# Exploring a nanobody interface with a sulfur carrier protein

The starting design is a 115-residue nanobody that lies across strands and neighbouring loops of its target, the molybdopterin synthase sulfur carrier subunit of Artemia franciscana. All structures and binding outcomes here are computed, not measured.

Target sequence: MNPLLYTGVMKTVKTLFFASAKQSVGLTESVISLEKDNYLGRELLDLIIQQFRELEELRPSLTLAVNEEYISLDDTLHAETIFEVAVIPPLSGG

Starting design: QVQLQESGGGLVQAGGSLRLSCAASGSISSLNLRTWYRQAPGKQREWVATMNSLGSISYASSVEGRFTLSRDNAKNTVYLQMNSLKPEDTAVYYCNLYDGGVHYWGQGTQVTVSS

Predicted complex (target, then binder):
Amino acid sequence: MNPLLYTGVMKTVKTLFFASAKQSVGLTESVISLEKDNYLGRELLDLIIQQFRELEELRPSLTLAVNEEYISLDDTLHAETIFEVAVIPPLSGG
Amino acid sequence: QVQLQESGGGLVQAGGSLRLSCAASGSISSLNLRTWYRQAPGKQREWVATMNSLGSISYASSVEGRFTLSRDNAKNTVYLQMNSLKPEDTAVYYCNLYDGGVHYWGQGTQVTVSS
């Protein structure tokens, strides 16, 4: 199959911001676009921070939840199963 | 380089309709996001709706079923059709284009819904 025939697989996904992430971005939610079929957790985090650069200072402390389940940055995620991503900083140690 | 122009805001009675336009000019890649945000005085900015370059659309739950995004590719313009307007929809509406890792913002257009 021609790789160019796959360039149309793009999906919008709601992105939720909590606590200091919400304060930094100034939004409770927004949207990202997934352009690949698979993401490592770290690639998903990179995608989010690239779009919401206010989060860069929080990067070392951020965790992600996908469909209300925490994920590891080493997890592989299939884009078709991602319906929601939450950006969650630690609540302690501010 | 890239510029956005919002238009179509105004004063309308509850239950009424308005259509907002966001026209983009300049060099824009084939992979981008077009987003409407809104902000009422004293409140945090709120995401309203996003369309990616392939036509995938997401709406905030507060507007789903009442607002509709569409696009005219020839004019590089995204429209937000707002029906069944409520006083809670009163805000400045901002268009955002996310392209090539850069956010471009319009100046905003005021929507006021009277009861």

Numbering runs sequentially along each chain and follows no antibody scheme. The binder's framework residues Tyr37, Gln44, Arg45 and Trp47 cover much of the target stretch from Val25 to Val31. Of the binding loops, CDR1 reaches target Met10, Ser33 and Glu35, CDR2 gathers around target Thr12, and CDR3 meets target Gln50 and Gln51 on a helix.

## Round 1: Tyr98Asn

Is Tyr98Asn better, worse or the same for binding? Far worse than the starting design, the prediction says.

In CDR3, Tyr98 rests against target Gln51 and hydrogen-bonds to the backbone of target Gln50 and Gln51. Asparagine is polar but probably too short to do likewise. The variant has no reliable placement, and tyrosine stays.

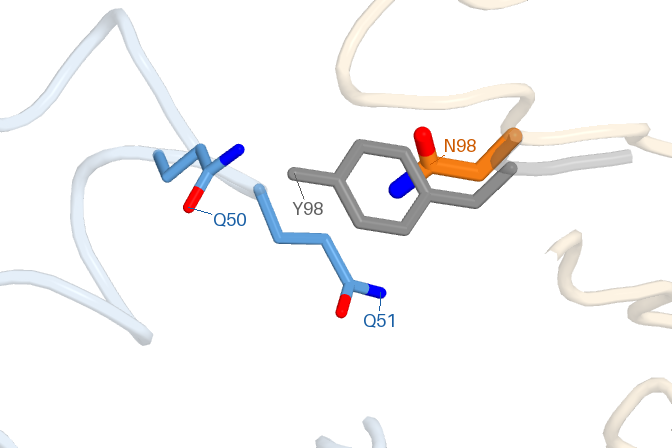
Tyr98Asn beside target Gln50 and Gln51, with the old side chain gray, the new one orange and target residues blue. Throughout, dashed lines are the polar contacts of just the one model drawn; the text counts only contacts that most of the models share.

## Round 2: Tyr98Gln

Gain, loss or no difference from Tyr98Gln? A large predicted loss.

Glutamine is longer than asparagine, yet the binder's position is again uncertain. A flexible amide seems a poor substitute for a rigid ring that presents a hydroxyl to the target helix.

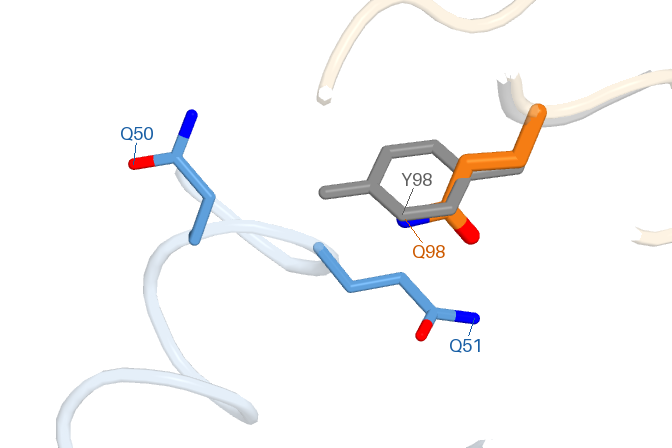
Tyr98Gln laid onto the earlier design's pose, with target Gln50 and Gln51.

## Round 3: Asn52Leu and Gly101Asn

Would Asn52Leu with Gly101Asn strengthen the binder's grip? No, the modelled grip is much weaker.

Asn52 in CDR2 contacts target Met10 and Thr12 and hydrogen-bonds to target Ser33, which a leucine side chain cannot do. Gly101 in CDR3 only grazes target Gln50 and Arg53. The missing bond is a plausible cause, but no dependable complex emerges, and either change could be responsible.

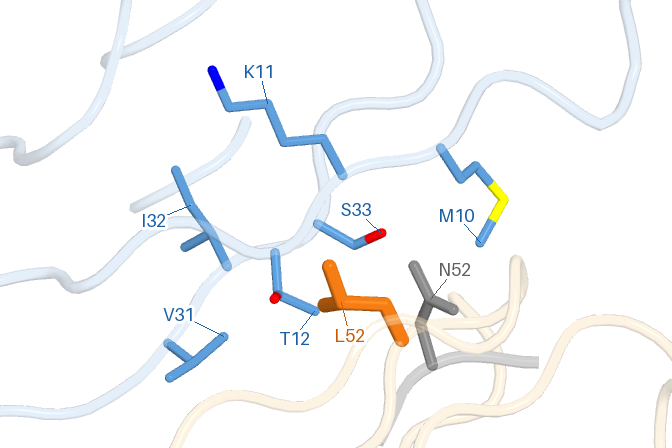
Asn52Leu laid onto the earlier design's pose, with target Met10, Lys11, Thr12, Val31, Ile32 and Ser33.

## Round 4: Leu33Gln and Tyr98Leu

How do Leu33Gln and Tyr98Leu affect the favourability of binding? It is predicted to fall sharply.

Binder Leu33, in CDR1, leans on target Ser33, and glutamine makes that position polar. Leucine at binder position 98 cannot supply tyrosine's hydroxyl. The new contacts are too uncertain to read, and the starting design remains the working design.

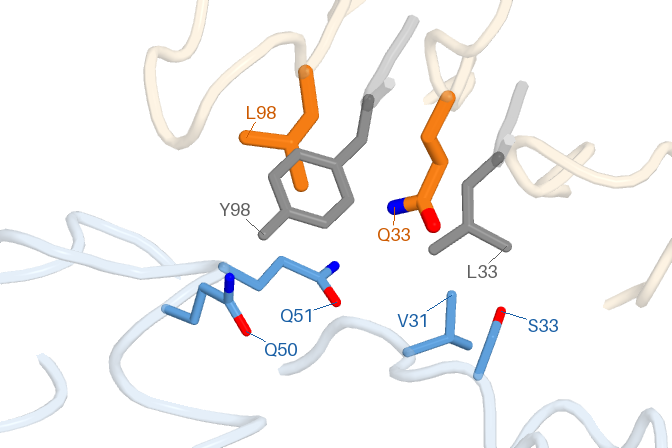
Leu33Gln and Tyr98Leu with target Val31, Ser33, Gln50 and Gln51.

## Round 5: Leu31Lys

Is Leu31Lys likely to hurt the interaction? No, it is predicted to help.

Leu31 in CDR1 lies against target Met10 and Glu35, both in loops. Lysine gives up the methionine contact but stays against Glu35 and forms a salt bridge with it. A long side chain with a positive tip probably suits this acidic neighbour better than a purely hydrophobic one. Lys31 joins the working design.

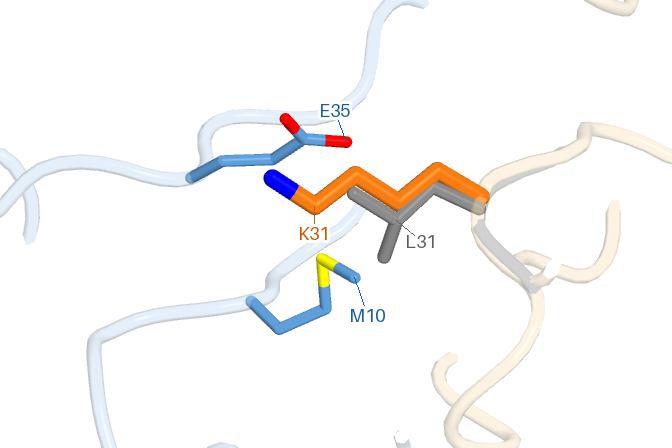
Leu31Lys with target Met10 and Glu35.

## Round 6: Leu54Thr and Tyr98Ser

Is the variant with Leu54Thr and Tyr98Ser better than the working design, worse or the same? Its predicted binding is far worse.

Leu54 in CDR2 makes a hydrophobic contact with target Met10, and threonine offers less nonpolar surface. Serine at binder position 98 keeps a hydroxyl but lacks tyrosine's reach. The variant finds no convincing fit, and the two effects cannot be separated.

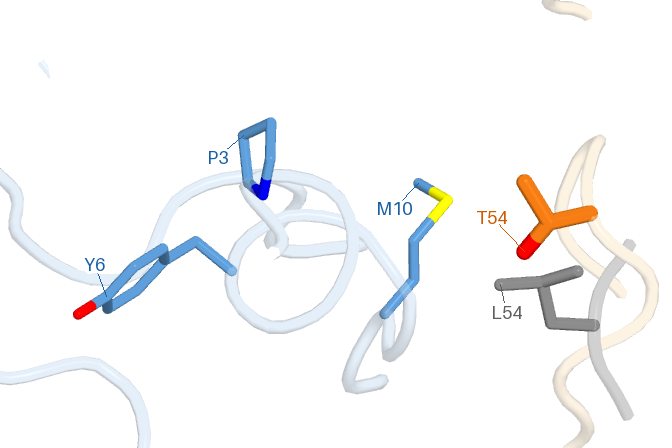
Leu54Thr with target Pro3, Tyr6 and Met10.

## Round 7: Lys31Ile and Ser56Tyr

Do Lys31Ile and Ser56Tyr bring a gain, a loss or neither? A heavy loss in computed binding.

Isoleucine cannot keep the salt bridge to target Glu35. In CDR2, little Ser56 touches target Lys11 and hydrogen-bonds to both the backbone and side chain of target Thr12, a close arrangement that tyrosine is unlikely to match. Both changes may contribute, though the resulting complex is too doubtful to tell.

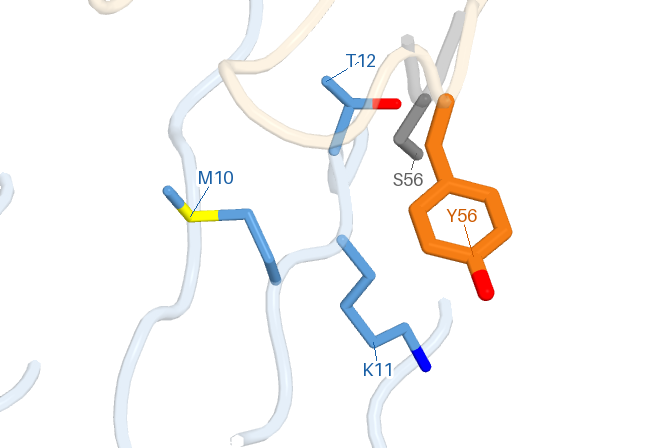
Ser56Tyr laid onto the earlier design's pose, with target Met10, Lys11 and Thr12.

## Round 8: Tyr98Leu

Would Tyr98Leu alone tighten the hold on the target? No, it is expected to loosen it greatly.

With binder Leu33 intact this time, the nanobody still cannot be placed with confidence. Hydrophobic bulk beside target Gln51 appears insufficient without tyrosine's ring and its bonds to the helix backbone.

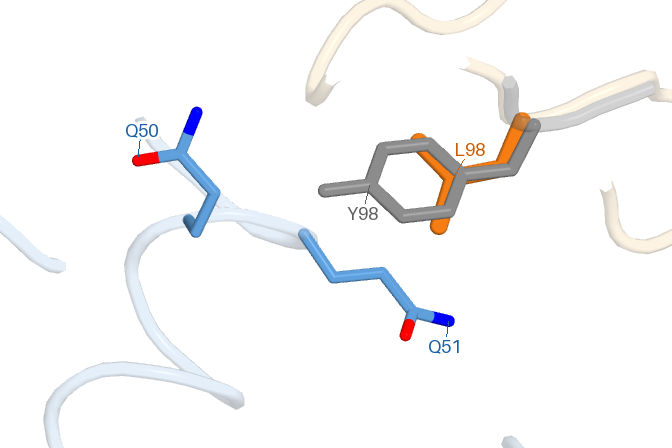
Tyr98Leu with target Gln50 and Gln51.

## Round 9: Ser53Gly and Gly100Arg

What happens to the favourability of binding with Ser53Gly and Gly100Arg? It goes up in the prediction.

Position 53 in CDR2 only brushes target Met10, whether serine or glycine. Position 100 in CDR3 has no consistent target contact before or after. The contacts do not explain the gain, and neither change can be credited alone. Both enter the working design.

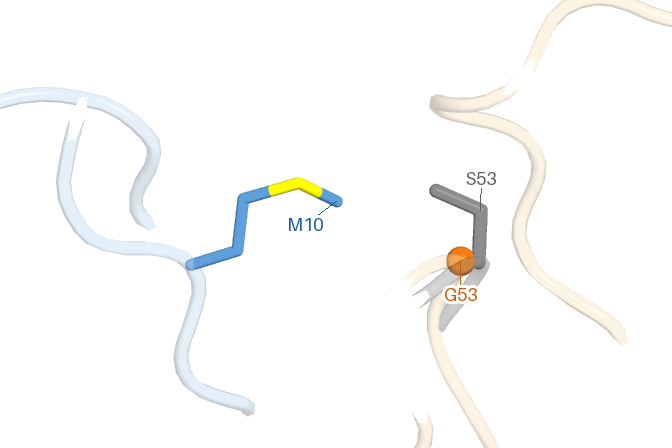
Ser53Gly with target Met10.

## Round 10: Lys31Leu and Tyr98Leu

Are Lys31Leu and Tyr98Leu likely to harm the interaction? Yes, the predicted harm is severe.

Binder Leu31 returns to target Met10, and the salt bridge with target Glu35 disappears. Binder Leu98 still touches target Gln51 but lacks tyrosine's hydrogen bond to the Gln50 backbone. Elsewhere, framework Tyr37 loses its hydrogen bond to target Ser30. The packing that survives apparently cannot make up for these polar links.

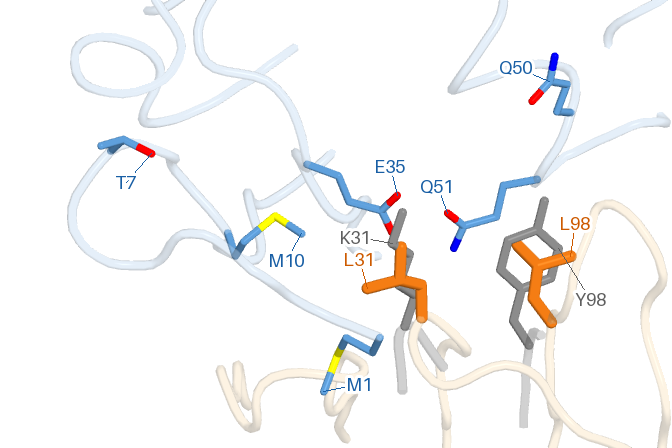
Lys31Leu and Tyr98Leu with target Met1, Thr7, Met10, Glu35, Gln50 and Gln51.

## Round 11: Tyr98Val

Does Tyr98Val leave binding better, worse or the same? Much worse, as modelled.

Valine is short, branched and nonpolar, so it cannot reproduce tyrosine's bond to the target Gln50 backbone and probably covers Gln51 less well. No trustworthy arrangement is found.

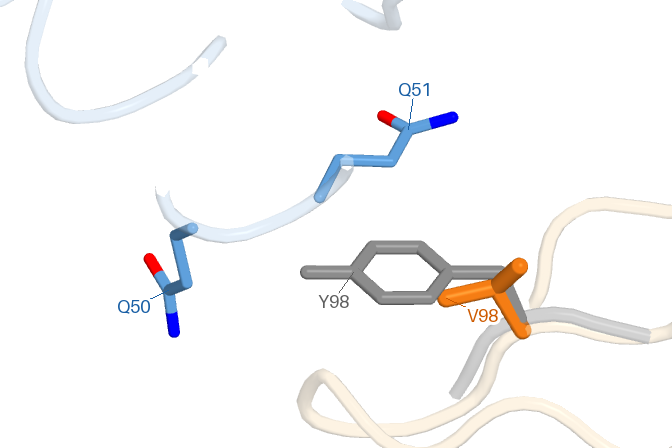
Tyr98Val laid onto the earlier design's pose, with target Gln50 and Gln51.

## Round 12: Ser30Met and Ser56Tyr

Gain, loss or no difference from the binder changes Ser30Met and Ser56Tyr? A predicted loss.

Position 30 in CDR1 merely skims target Met10 with either side chain. Binder Tyr56 loses serine's hydrogen bonds to target Thr12 and makes only glancing contact with target Met10 and Thr12. That points toward position 56, although this pair alone cannot establish it.

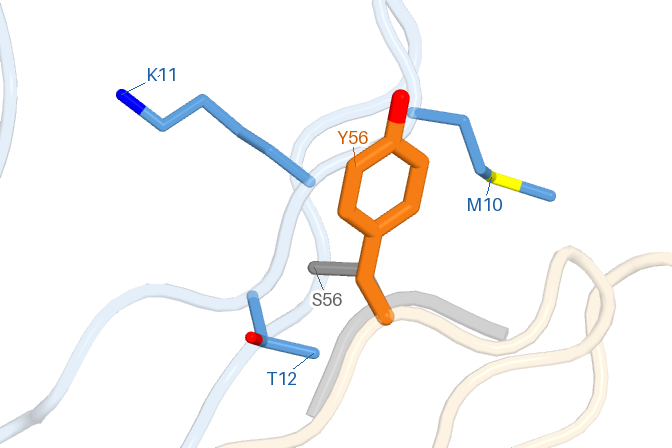
Ser56Tyr with target Met10, Lys11 and Thr12.

## Round 13: Ser56Tyr

Would Ser56Tyr by itself strengthen the grip? No, it weakens the computed grip.

The ring settles against target Met10 and Lys11, but the hydrogen bonds to target Thr12 are gone. This change is enough to cause a loss, which suggests that the strand is better served by a small, closely placed hydroxyl than by added bulk. Ser56 stays.

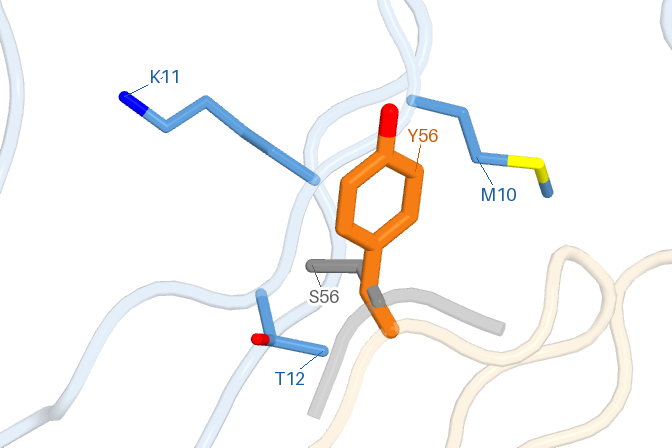
Ser56Tyr beside target Met10, Lys11 and Thr12.

## Round 14: His103Asp

How does His103Asp affect the favourability of binding? It drops steeply in the prediction.

His103 in CDR3 hydrogen-bonds to the backbone of target Gln51. Aspartate is shorter, negatively charged and normally unable to donate a hydrogen bond. Any of these differences could matter, but the variant's placement is too unsure to say which.

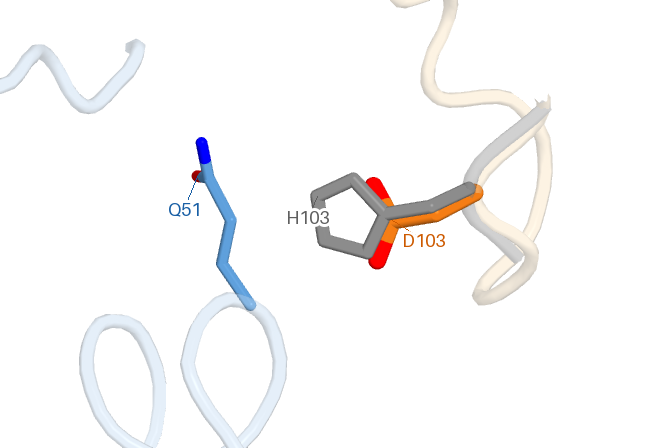
His103Asp laid onto the earlier design's pose, with target Gln51.

## Round 15: Leu54Ile and Tyr98Gly

Are Leu54Ile and Tyr98Gly likely to hurt the interaction? Yes, they are expected to hurt it badly.

Isoleucine keeps a hydrophobic side chain, differently branched, at the position that meets target Met10. Glycine removes the side chain that engages target Gln50 and Gln51. No clear binding geometry results. Earlier rounds make the loss of tyrosine the likelier cause, but Leu54Ile is not tested alone.

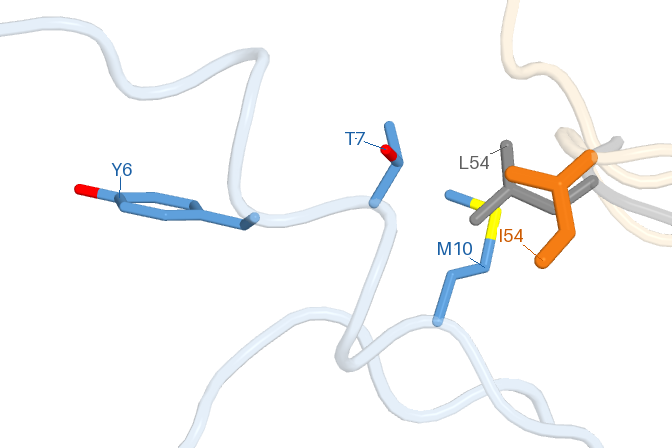
Leu54Ile with target Tyr6, Thr7 and Met10.

## Round 16: Ile57Thr and Ser58Asn

With Ile57Thr and Ser58Asn, is binding better, worse or the same? It is predicted to be far worse.

In CDR2, Ile57 hardly meets target Thr12, whereas Ser58 hydrogen-bonds to it. The larger asparagine may spoil that geometry, or threonine may unsettle the loop. Without a credible complex, the cause stays open, and neither change is kept.

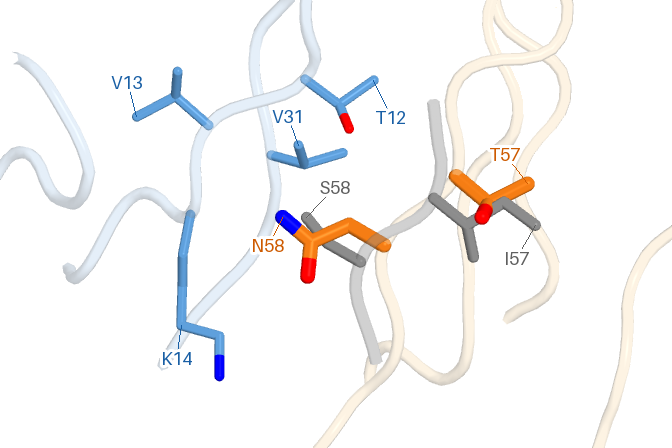
Ser58Asn and Ile57Thr with target Thr12, Val13, Lys14 and Val31.

## The resulting design

The best design carries Leu31Lys, Ser53Gly and Gly100Arg. Its predicted binding is far better than that of the starting design, and its interface is modelled with moderate confidence.

Final sequence: QVQLQESGGGLVQAGGSLRLSCAASGSISSKNLRTWYRQAPGKQREWVATMNGLGSISYASSVEGRFTLSRDNAKNTVYLQMNSLKPEDTAVYYCNLYDRGVHYWGQGTQVTVSS

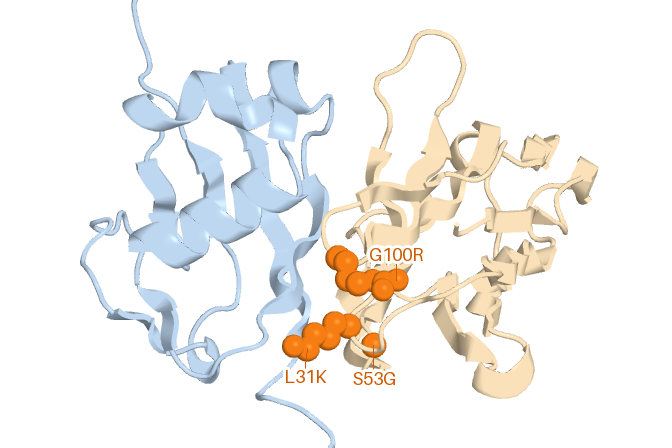
The whole final complex, with the target pale blue, the binder pale orange and side chains that differ from the start as orange spheres.

## What this target wants from a binder

At the target helix, the predictions favour binder Tyr98 and His103, which reach the backbone of Gln50 and Gln51. Asparagine, glutamine, leucine and valine each fare far worse at position 98, suggesting that ring, reach and hydroxyl work together. Aspartate at 103 is also strongly disfavoured.

Opposite target Glu35, they favour positively charged lysine at binder position 31. Around target Thr12, they favour a small polar side chain, Ser56, over bulky tyrosine. Binder Asn52 and Ser58 also look worth keeping, though that evidence comes from paired changes. Binder Gly53 and Arg100 are favoured together, for reasons the contacts do not reveal.

Framework Tyr37, Gln44, Arg45 and Trp47 supply much of the remaining modelled interface, but no round tests them. Overall, the predictions favour preserving the hydrogen bonds to the target's strand and helix, and they warn against trading those bonds or the salt bridge for hydrophobic contact.